Student: The target is a mycobacterial short-chain dehydrogenase: MIVLVLDAGTEEGARLARKLLRDGQQVAISSRFATDLVPLMHGYPSDRVLAVAADPADPAQMARLETRVRDYFGADKSYTVASPMLIGRNVAATQLPMSA

The starting binder is a nanobody: EVQLAESGGGLVEPGGSLRLSCAASGRPDLFDAAGWGRQAPGKQRELVATIIRGGDTHYVDSVKGRFTISRDNAKNTVYLQMNSLKPEDTAVYYCNALSKDDDNMWVFSWGQGTQVTVSS

Predicted structure:
């Protein structure tokens, strides 16, 4: 399963991403600032982790982020979106269908 | 267009040292983030060292204390000093840098690679 962690630059987002990576998942990590993602990229093969900076307030960047995730891990794979900030509560995984 | 040129690879005996260089041209942002990855035969590429804005460094555990990443912002160049080399360090080493792609997205881009071989 592929998981896209939004807000991976936050303490909660980074903790979630590290847990998913340790559990053997393929993880895309995103943050407004790319340098926030660097500590999360180490320790895993390149086919397990993808880092892409995207502004969550910019729909075009968010759409391109999703395209990058599909292209990197496989266009025919599904992925789940996770964000600690999705509803202002503890992390919840939200499954989204792959866009065509 | 991002252009990353690695150099400094070669054949070295166990316990030896090498210094890799990565020169950047075009629009990579070596000041914000740059690093080195490696791909050993039959394995997937992995990041081994990264340096970011402010000078913070990150290393994979297997190279800590032996490898040192540094940069020269005036030359737009990042270096990897590799000491106490072991046969398991044998790999193609790739420069990695934060860059902006054609879609205006910040991503980490890889260079073409330089071979490091550690053998008796």
């Amino acid at each position: 399963m592929i998981v896209l962690v939004l807000d991976a630059g936050t303490e909660e987002g980074a903790r979630l991403a590290r847990k998913l990576l340790r559990d053997g998942q393929q993880v895309a990590i995103s943050s407004r600032f790319a340098t926030d993602l660097v500590p999360l990229m180490h320790g895993y093969p390149s086919d397990r982790v993808l880092a892409v900076a995207a502004d969550p307030a910019d729909p075009a960047q968010m759409a391109r982020l999703e395209t990058r995730v599909r292209d990197y891990f496989g266009a025919d794979k599904s992925y789940t979106v996770a964000s600690p900030m999705l509803i202002g509560r503890n992390v919840a995984a939200t499954q989204l269908p792959m866009s065509a | 267009e991002v252009q990353l040129a690695e150099s400094g690879g070669g054949l070295v005996e166990p316990g030896g040292s090498l210094r890799l260089s990565c020169a950047a041209s075009g629009r990579p942002d070596l000041f914000d983030a740059a690093g080195w990855g490696r791909q050993a035969p039959g394995k997937q590429r992995e990041l081994v060292a990264t340096i970011i804005r402010g000078g913070d460094t990150h290393y994979v555990d297997s190279v800590k204390g032996r490898f040192t990443i540094s940069r020269d912002n005036a030359k737009n160049t990042v270096y990897l000093q590799m000491n106490s080399l072991k046969p398991e360090d044998t790999a193609v080493y790739y420069c990695n840098a934060l860059s902006k792609d054609d879609d205006n997205m910040w991503v980490f881009s890889w260079g073409q690679g330089t071979q490091v071989t550690v053998s008796s």

Where do they meet?

Tutor: Structures and binding effects here are all computed, not measured, and numbering runs sequentially along each chain. The nanobody's CDR2 and framework cover the target's helical Val38, Pro39 and Met41 and the adjoining loop with His42. CDR3 reaches target Ala34, a strand spanning Ala51 to Ala54, and a helix bearing Gln61, Arg64 and Arg68. The starting design is our initial reference.

Student: What happens with W106Y and F108L? In CDR3, Trp106 rests on target Ala34, and Phe108 on target Met41.

Tutor: Predicted binding is weaker, and the variant has no reliable pose. Both side chains shrink, which may cost hydrophobic contact, but their effects cannot be separated.

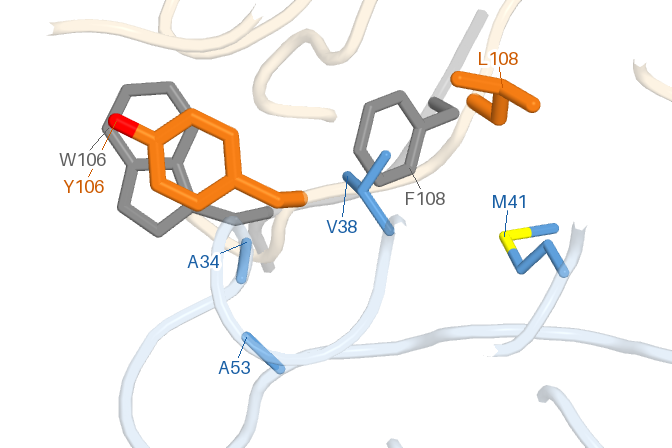
W106Y and F108L near target Ala34, Val38, Met41 and Ala53, with old side chains gray, new ones orange and target residues blue. In every panel, a dashed line is a polar contact in that particular model; only those that persist from model to model count as bonds in the text.

Student: And A33F? Ala33, in CDR1, only grazes target Thr35 and Val38.

Tutor: Predicted affinity is lower, with no dependable placement of the binder. Perhaps a ring needs more room than this position offers.

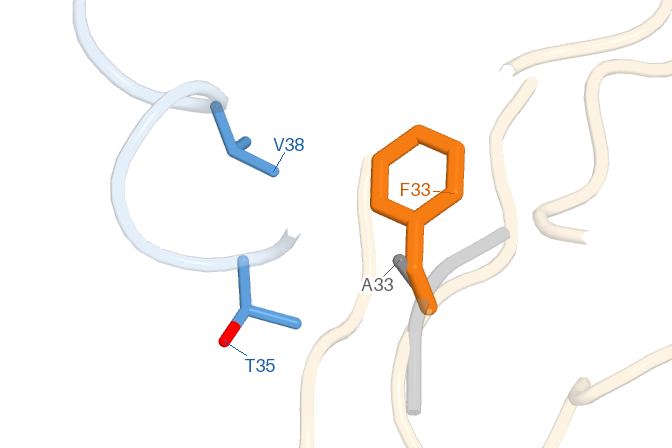
A33F beside target Thr35 and Val38.

Student: Take T50V with D103Y. Thr50 in CDR2 touches target Val38 and hydrogen-bonds to His42, while Asp103 in CDR3 lies against target Arg64.

Tutor: The pair weakens predicted binding and leaves the pose uncertain. Valine cannot make threonine's hydrogen bond, and tyrosine removes a negative charge beside an arginine. Either could matter.

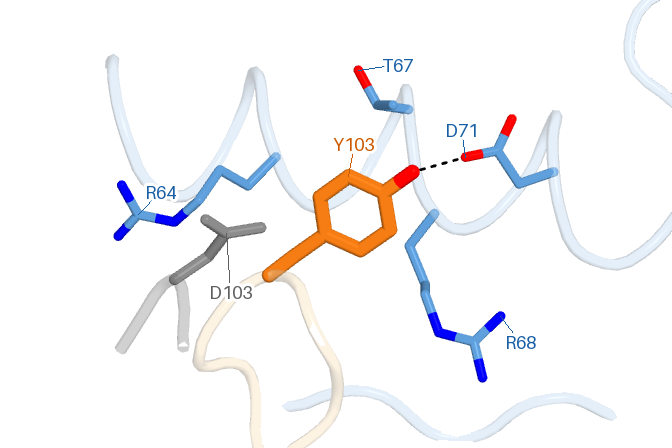
D103Y with target Arg64, Thr67, Arg68 and Asp71.

Student: What about Y59W and F108Y? Tyr59 in CDR2 brushes target His42, and Phe108 sits on target Met41.

Tutor: Predicted affinity is about the same, so the reference stays. Both new rings keep those contacts. Binder Asp32 now touches target Thr35, while binder His58 leaves target His42. Similar aromatics seem tolerated in this pairing.

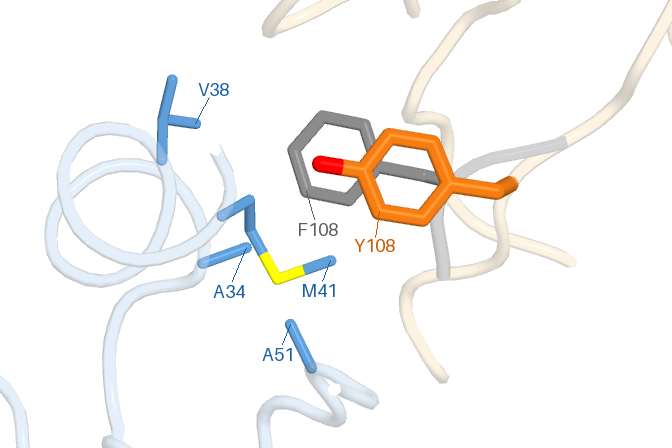
F108Y among target Ala34, Val38, Met41 and Ala51.

Student: Suppose we combine H58Q and F108W. His58 in CDR2 covers target Val38, Pro39 and His42, and Phe108 still meets Met41.

Tutor: Predicted binding is weaker, and no clear pose emerges. Losing the ring at 58 could be responsible, as could the extra bulk at 108.

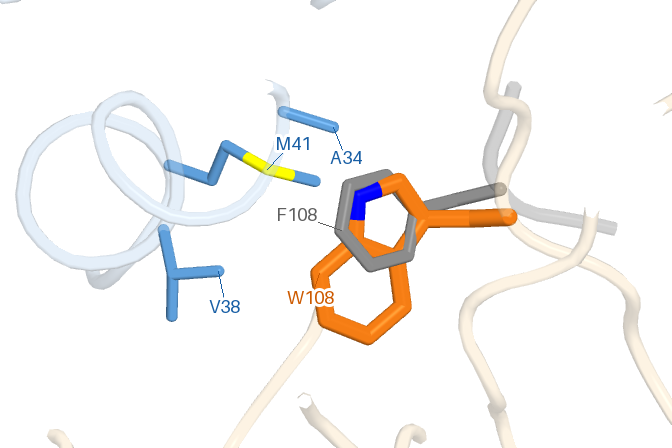
F108W near target Ala34, Val38 and Met41.

Student: How about L98E with W106R? Both original CDR3 residues contact target Ala34.

Tutor: This variant has lower predicted affinity and no trustworthy pose. Two hydrophobic side chains become charged beside a methyl group, though that does not tell us whether both mutations are costly.

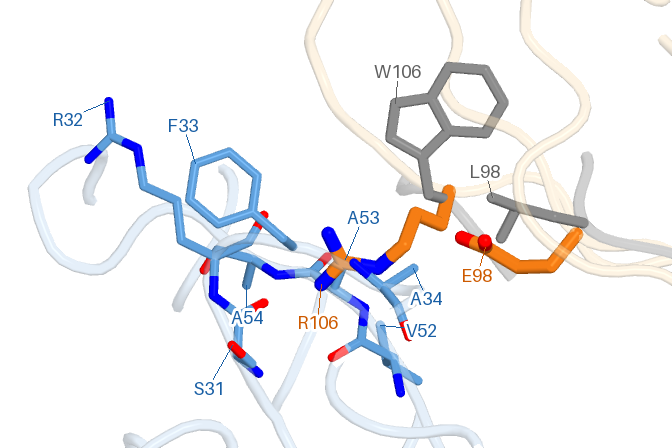
W106R and L98E overlaid on the earlier design's pose, with target Ser31 to Ala34 and Val52 to Ala54.

Student: And H58Y with W106R? His58 lies over target Val38, Pro39 and His42, and Trp106 against Ala34.

Tutor: Predicted binding is stronger, and this becomes the reference. Tyr58 keeps histidine's partners, perhaps covering them better with its larger ring. Arg106 contacts target Ala53 and forms a backbone-to-backbone hydrogen bond with it, which does not itself require arginine's charge. Neither mutation can be credited alone.

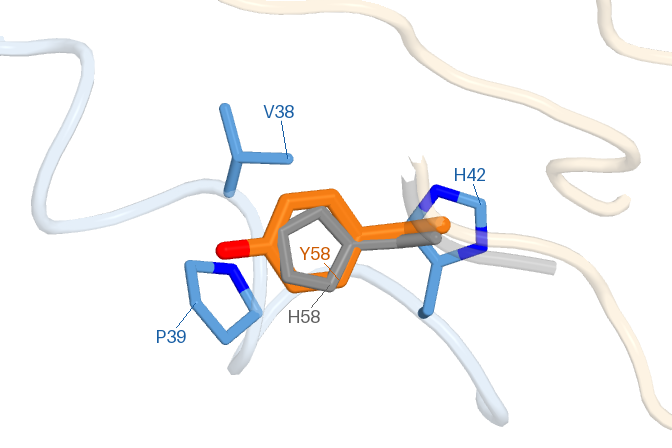
H58Y against target Val38, Pro39 and His42.

Student: What does F108L do by itself? In this reference, Phe108 touches target Val38, Met41 and Ala51.

Tutor: It lowers predicted affinity. Leu108 retains only Met41, and binder Thr50 loses packing against target His42. New contacts from binder Met105 to target Val52 and binder Arg106 to target Ala34 do not compensate. A flat ring probably spans this hydrophobic patch better than leucine does.

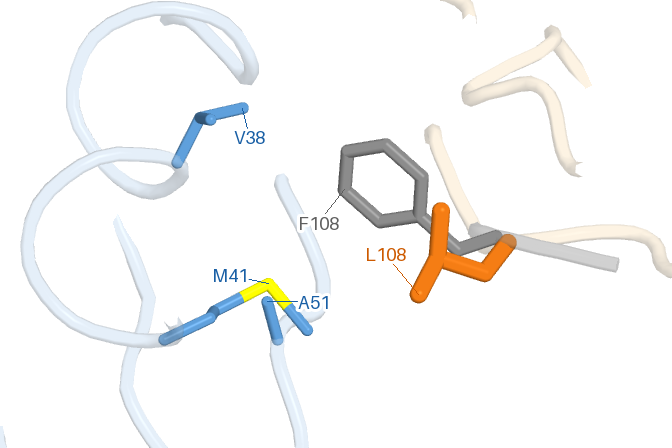
F108L with target Val38, Met41 and Ala51.

Student: And L98E alone, where the leucine rests on target Ala34?

Tutor: Predicted binding weakens. Glu98 still reaches Ala34, and binder Phe108 now does too, but alanine offers a carboxylate no partner. The likely cost is shielding a charge from water, which might also explain the earlier result for L98E with W106R.

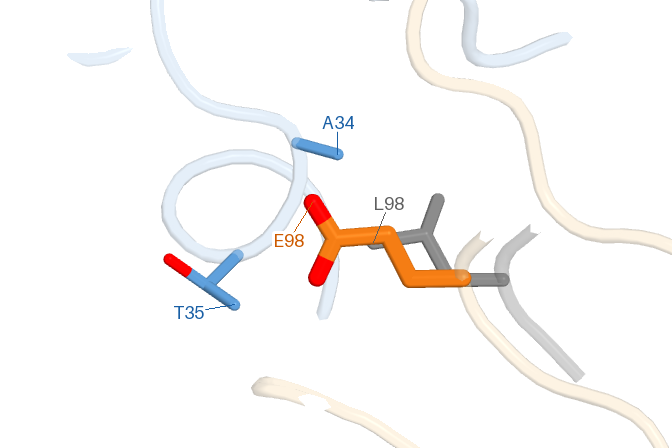
L98E beside target Ala34 and Thr35.

Student: What of M105I? Met105, in CDR3, lies against target Ala54, Gln61, Arg64 and Leu65.

Tutor: Predicted affinity is higher, so Ile105 enters the reference. It trades Leu65 for Val52 and keeps the other partners. Binder Ile52 gains target Thr35, and binder Asp101 forms a salt bridge with target Arg64, while binder Asp103 loses a backbone hydrogen bond to that arginine. Isoleucine is branched and less flexible than methionine, and may seat the loop more snugly against the strand.

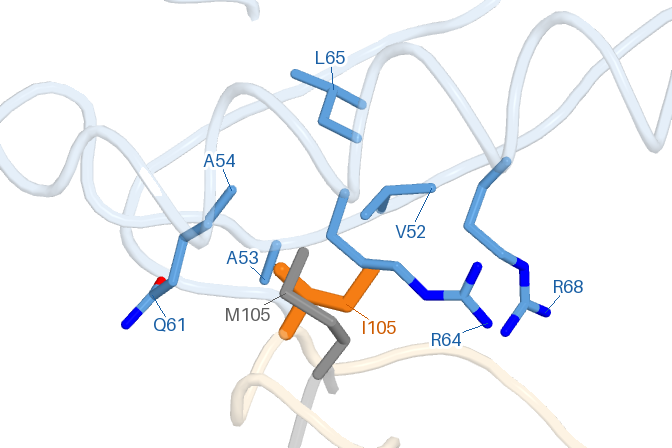
M105I among target Val52, Ala53, Ala54, Gln61, Arg64, Leu65 and Arg68.

Student: Consider I52L and V107L. Ile52 in CDR2 contacts target Thr35 and Val38, and Val107 in CDR3 contacts target Val52 and Arg68.

Tutor: Together they give weaker predicted binding. Leu52 keeps its partners, but Leu107 loses target Val52, and a new salt bridge between binder Asp103 and target Arg64 does not make up the difference. Side-chain shape may matter, though the contacts do not settle at which position.

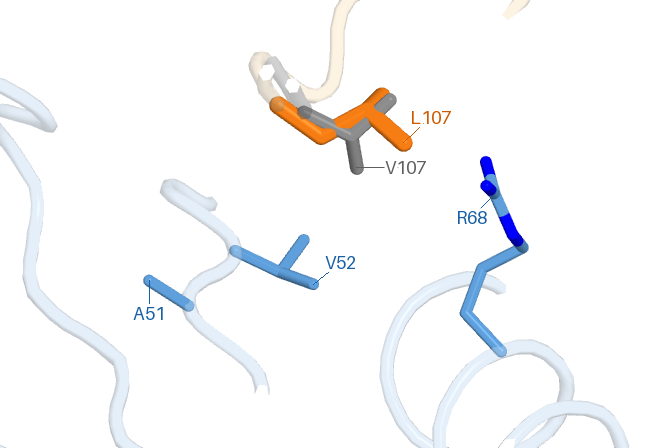
V107L near target Ala51, Val52 and Arg68.

Student: What if they become I52H and V107E? Ile52 again starts on target Thr35 and Val38, and Val107 on target Val52 and Arg68.

Tutor: Predicted affinity is much lower, with no convincing pose. Glutamate could in principle pair with Arg68, but both mutations put polar groups near target valines, which may be costly.

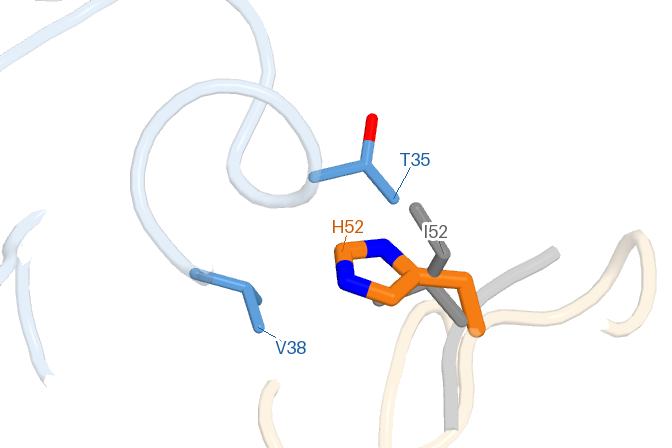
I52H overlaid on the earlier design's pose, beside target Thr35 and Val38.

Student: Then I52Y with F108M? Ile52 meets target Thr35 and Val38, and Phe108 meets Met41.

Tutor: Predicted binding is far weaker, and the binder's placement is unresolved. Tyrosine may crowd position 52, while methionine gives up the ring at 108, as leucine did.

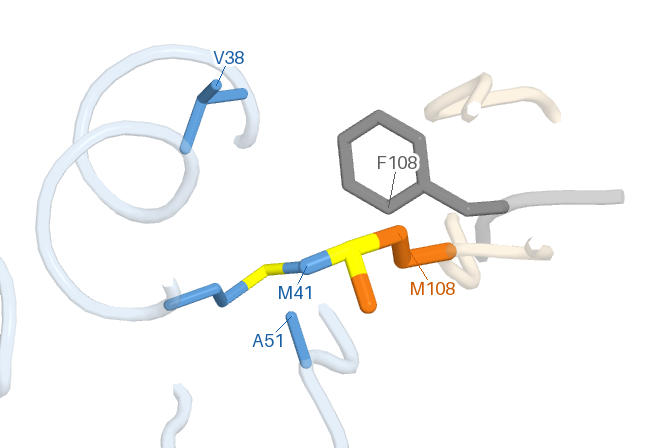
F108M near target Val38, Met41 and Ala51.

Student: How do A33D and Y58D fare? Ala33 just reaches target Val38, and Tyr58 covers Val38, Pro39 and His42.

Tutor: They bring much lower predicted affinity and no reliable pose. Both place negative charge by a largely nonpolar surface, and Y58D also removes a ring, so either could contribute.

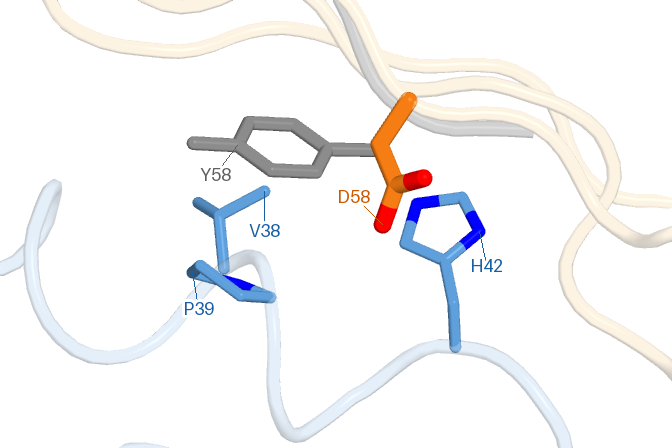
Y58D overlaid on the earlier design's pose, with target Val38, Pro39 and His42.

Student: And N104G with V107Y? Asn104 in CDR3 skims target Gln61, and Val107 touches target Val52 and Arg68.

Tutor: Predicted binding is stronger, and both carry forward into the reference. Gly104 still skims Gln61, and Tyr107 keeps Arg68 but not Val52, so losing that contact need not be harmful. Binder Asp103 gains a backbone hydrogen bond to target Gln61, Ile105 reaches target Arg68, and Phe108 reaches target Ala51. Glycine may let the loop adjust, or the ring may suit arginine's flat charged group; their shares are unknown.

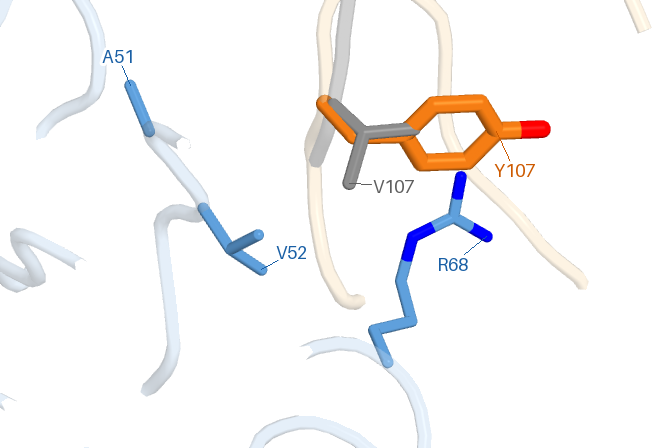
V107Y with target Ala51, Val52 and Arg68.

Student: What about D29L and A33F in CDR1? Asp29 has no consistent target contact, and Ala33 lightly touches target Thr35 and Val38.

Tutor: Predicted affinity is lower. Leu29 also finds no steady partner. Phe33 and Phe108 now press on target Val38, but binder Ile52 and Tyr58 lose it, and Ile52 loses target Thr35 too. The added ring seems to displace existing packing.

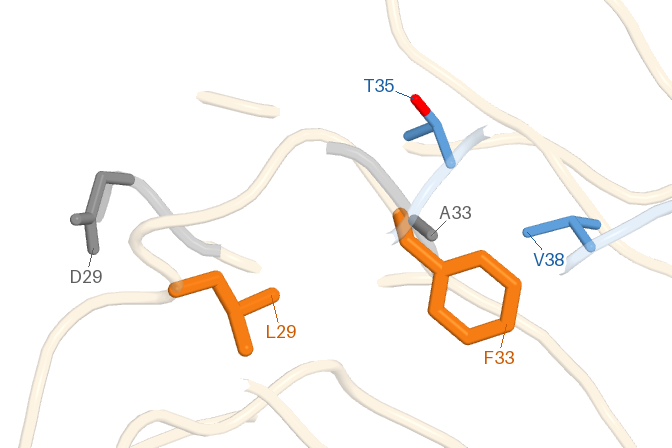
A33F and D29L, with target Thr35 and Val38.

Student: And A33F with S99L? Ala33 grazes target Thr35 and Val38, while Ser99 in CDR3 makes no lasting contact.

Tutor: Here predicted binding is much weaker. Phe33 meets target Val38, and Phe108 gains target Ala34 and Val38. However, binder Thr50 loses Val38, framework Gln44 leaves target Asp47, and framework Arg45 loses a hydrogen bond to target Ser46. Crowding may shift the binder. Leu99 has no steady target contact, so its role is unexplained.

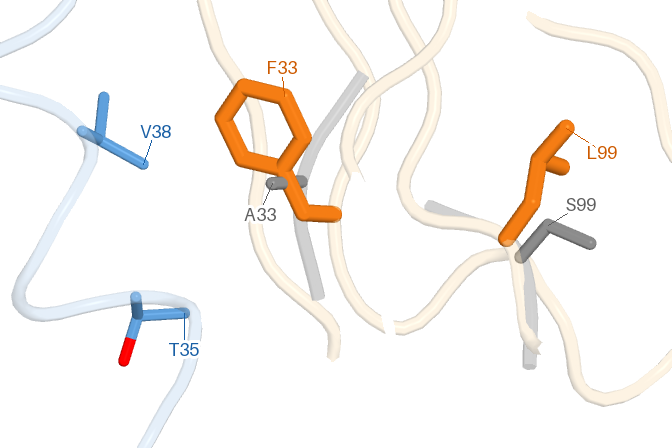
A33F and S99L, with target Thr35 and Val38.

Student: What happens with Y58N and Y59F? Tyr58 spans target Val38, Pro39 and His42, while Tyr59 only brushes His42.

Tutor: The variant's predicted affinity is lower. Asn58 keeps only His42, Phe59 remains marginal, and binder Asp103 loses its backbone hydrogen bond to target Gln61. Uncovering Val38 and Pro39 is a plausible cause, consistent with the variants carrying glutamine or aspartate at 58, though each had another mutation.

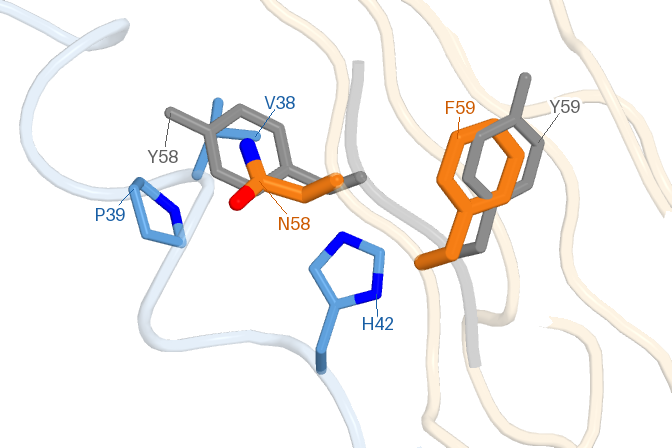
Y58N and Y59F near target Val38, Pro39 and His42.

Student: Which design comes out best overall?

Tutor: The reference carrying H58Y, N104G, M105I, W106R and V107Y. Its predicted binding is far stronger than the starting design's, although the modelled interface is only moderately certain.

Its sequence is: EVQLAESGGGLVEPGGSLRLSCAASGRPDLFDAAGWGRQAPGKQRELVATIIRGGDTYYVDSVKGRFTISRDNAKNTVYLQMNSLKPEDTAVYYCNALSKDDDGIRYFSWGQGTQVTVSS

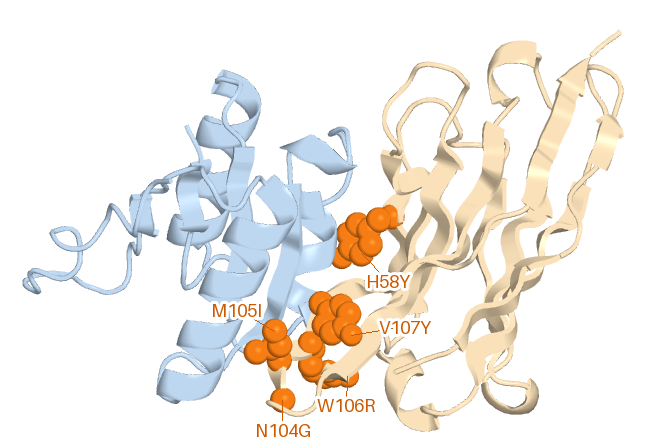
The final complex, with the target pale blue, the binder pale orange and the side chains that differ from the start as orange spheres.

Student: So what does this target want from a binder?

Tutor: The predictions favor aromatic and hydrophobic cover for the target's Ala34 to His42 surface. That means a ring at binder position 58 over Val38, Pro39 and His42, another at 108 against Met41 and Ala51, Leu98 on Ala34, and Ile52 on Thr35 and Val38. Binder Leu47 also covers target Met41 and His42, and Thr50 hydrogen-bonds to that histidine.

Along the target's strand and arginine-bearing helix, they favor a branched Ile105, with Gly104 and Tyr107 as a pair. Binder Asp103 supplies a salt bridge to target Arg64, and the backbones of binder Arg45 and Arg106 bond to target Ser46 and Ala53.

They disfavor bulk at binder position 33, negative charge at 98 and loss of the ring at 108. Smaller polar residues at 58 and replacements for Ile52 also look unfavorable, though that evidence comes only from paired mutations.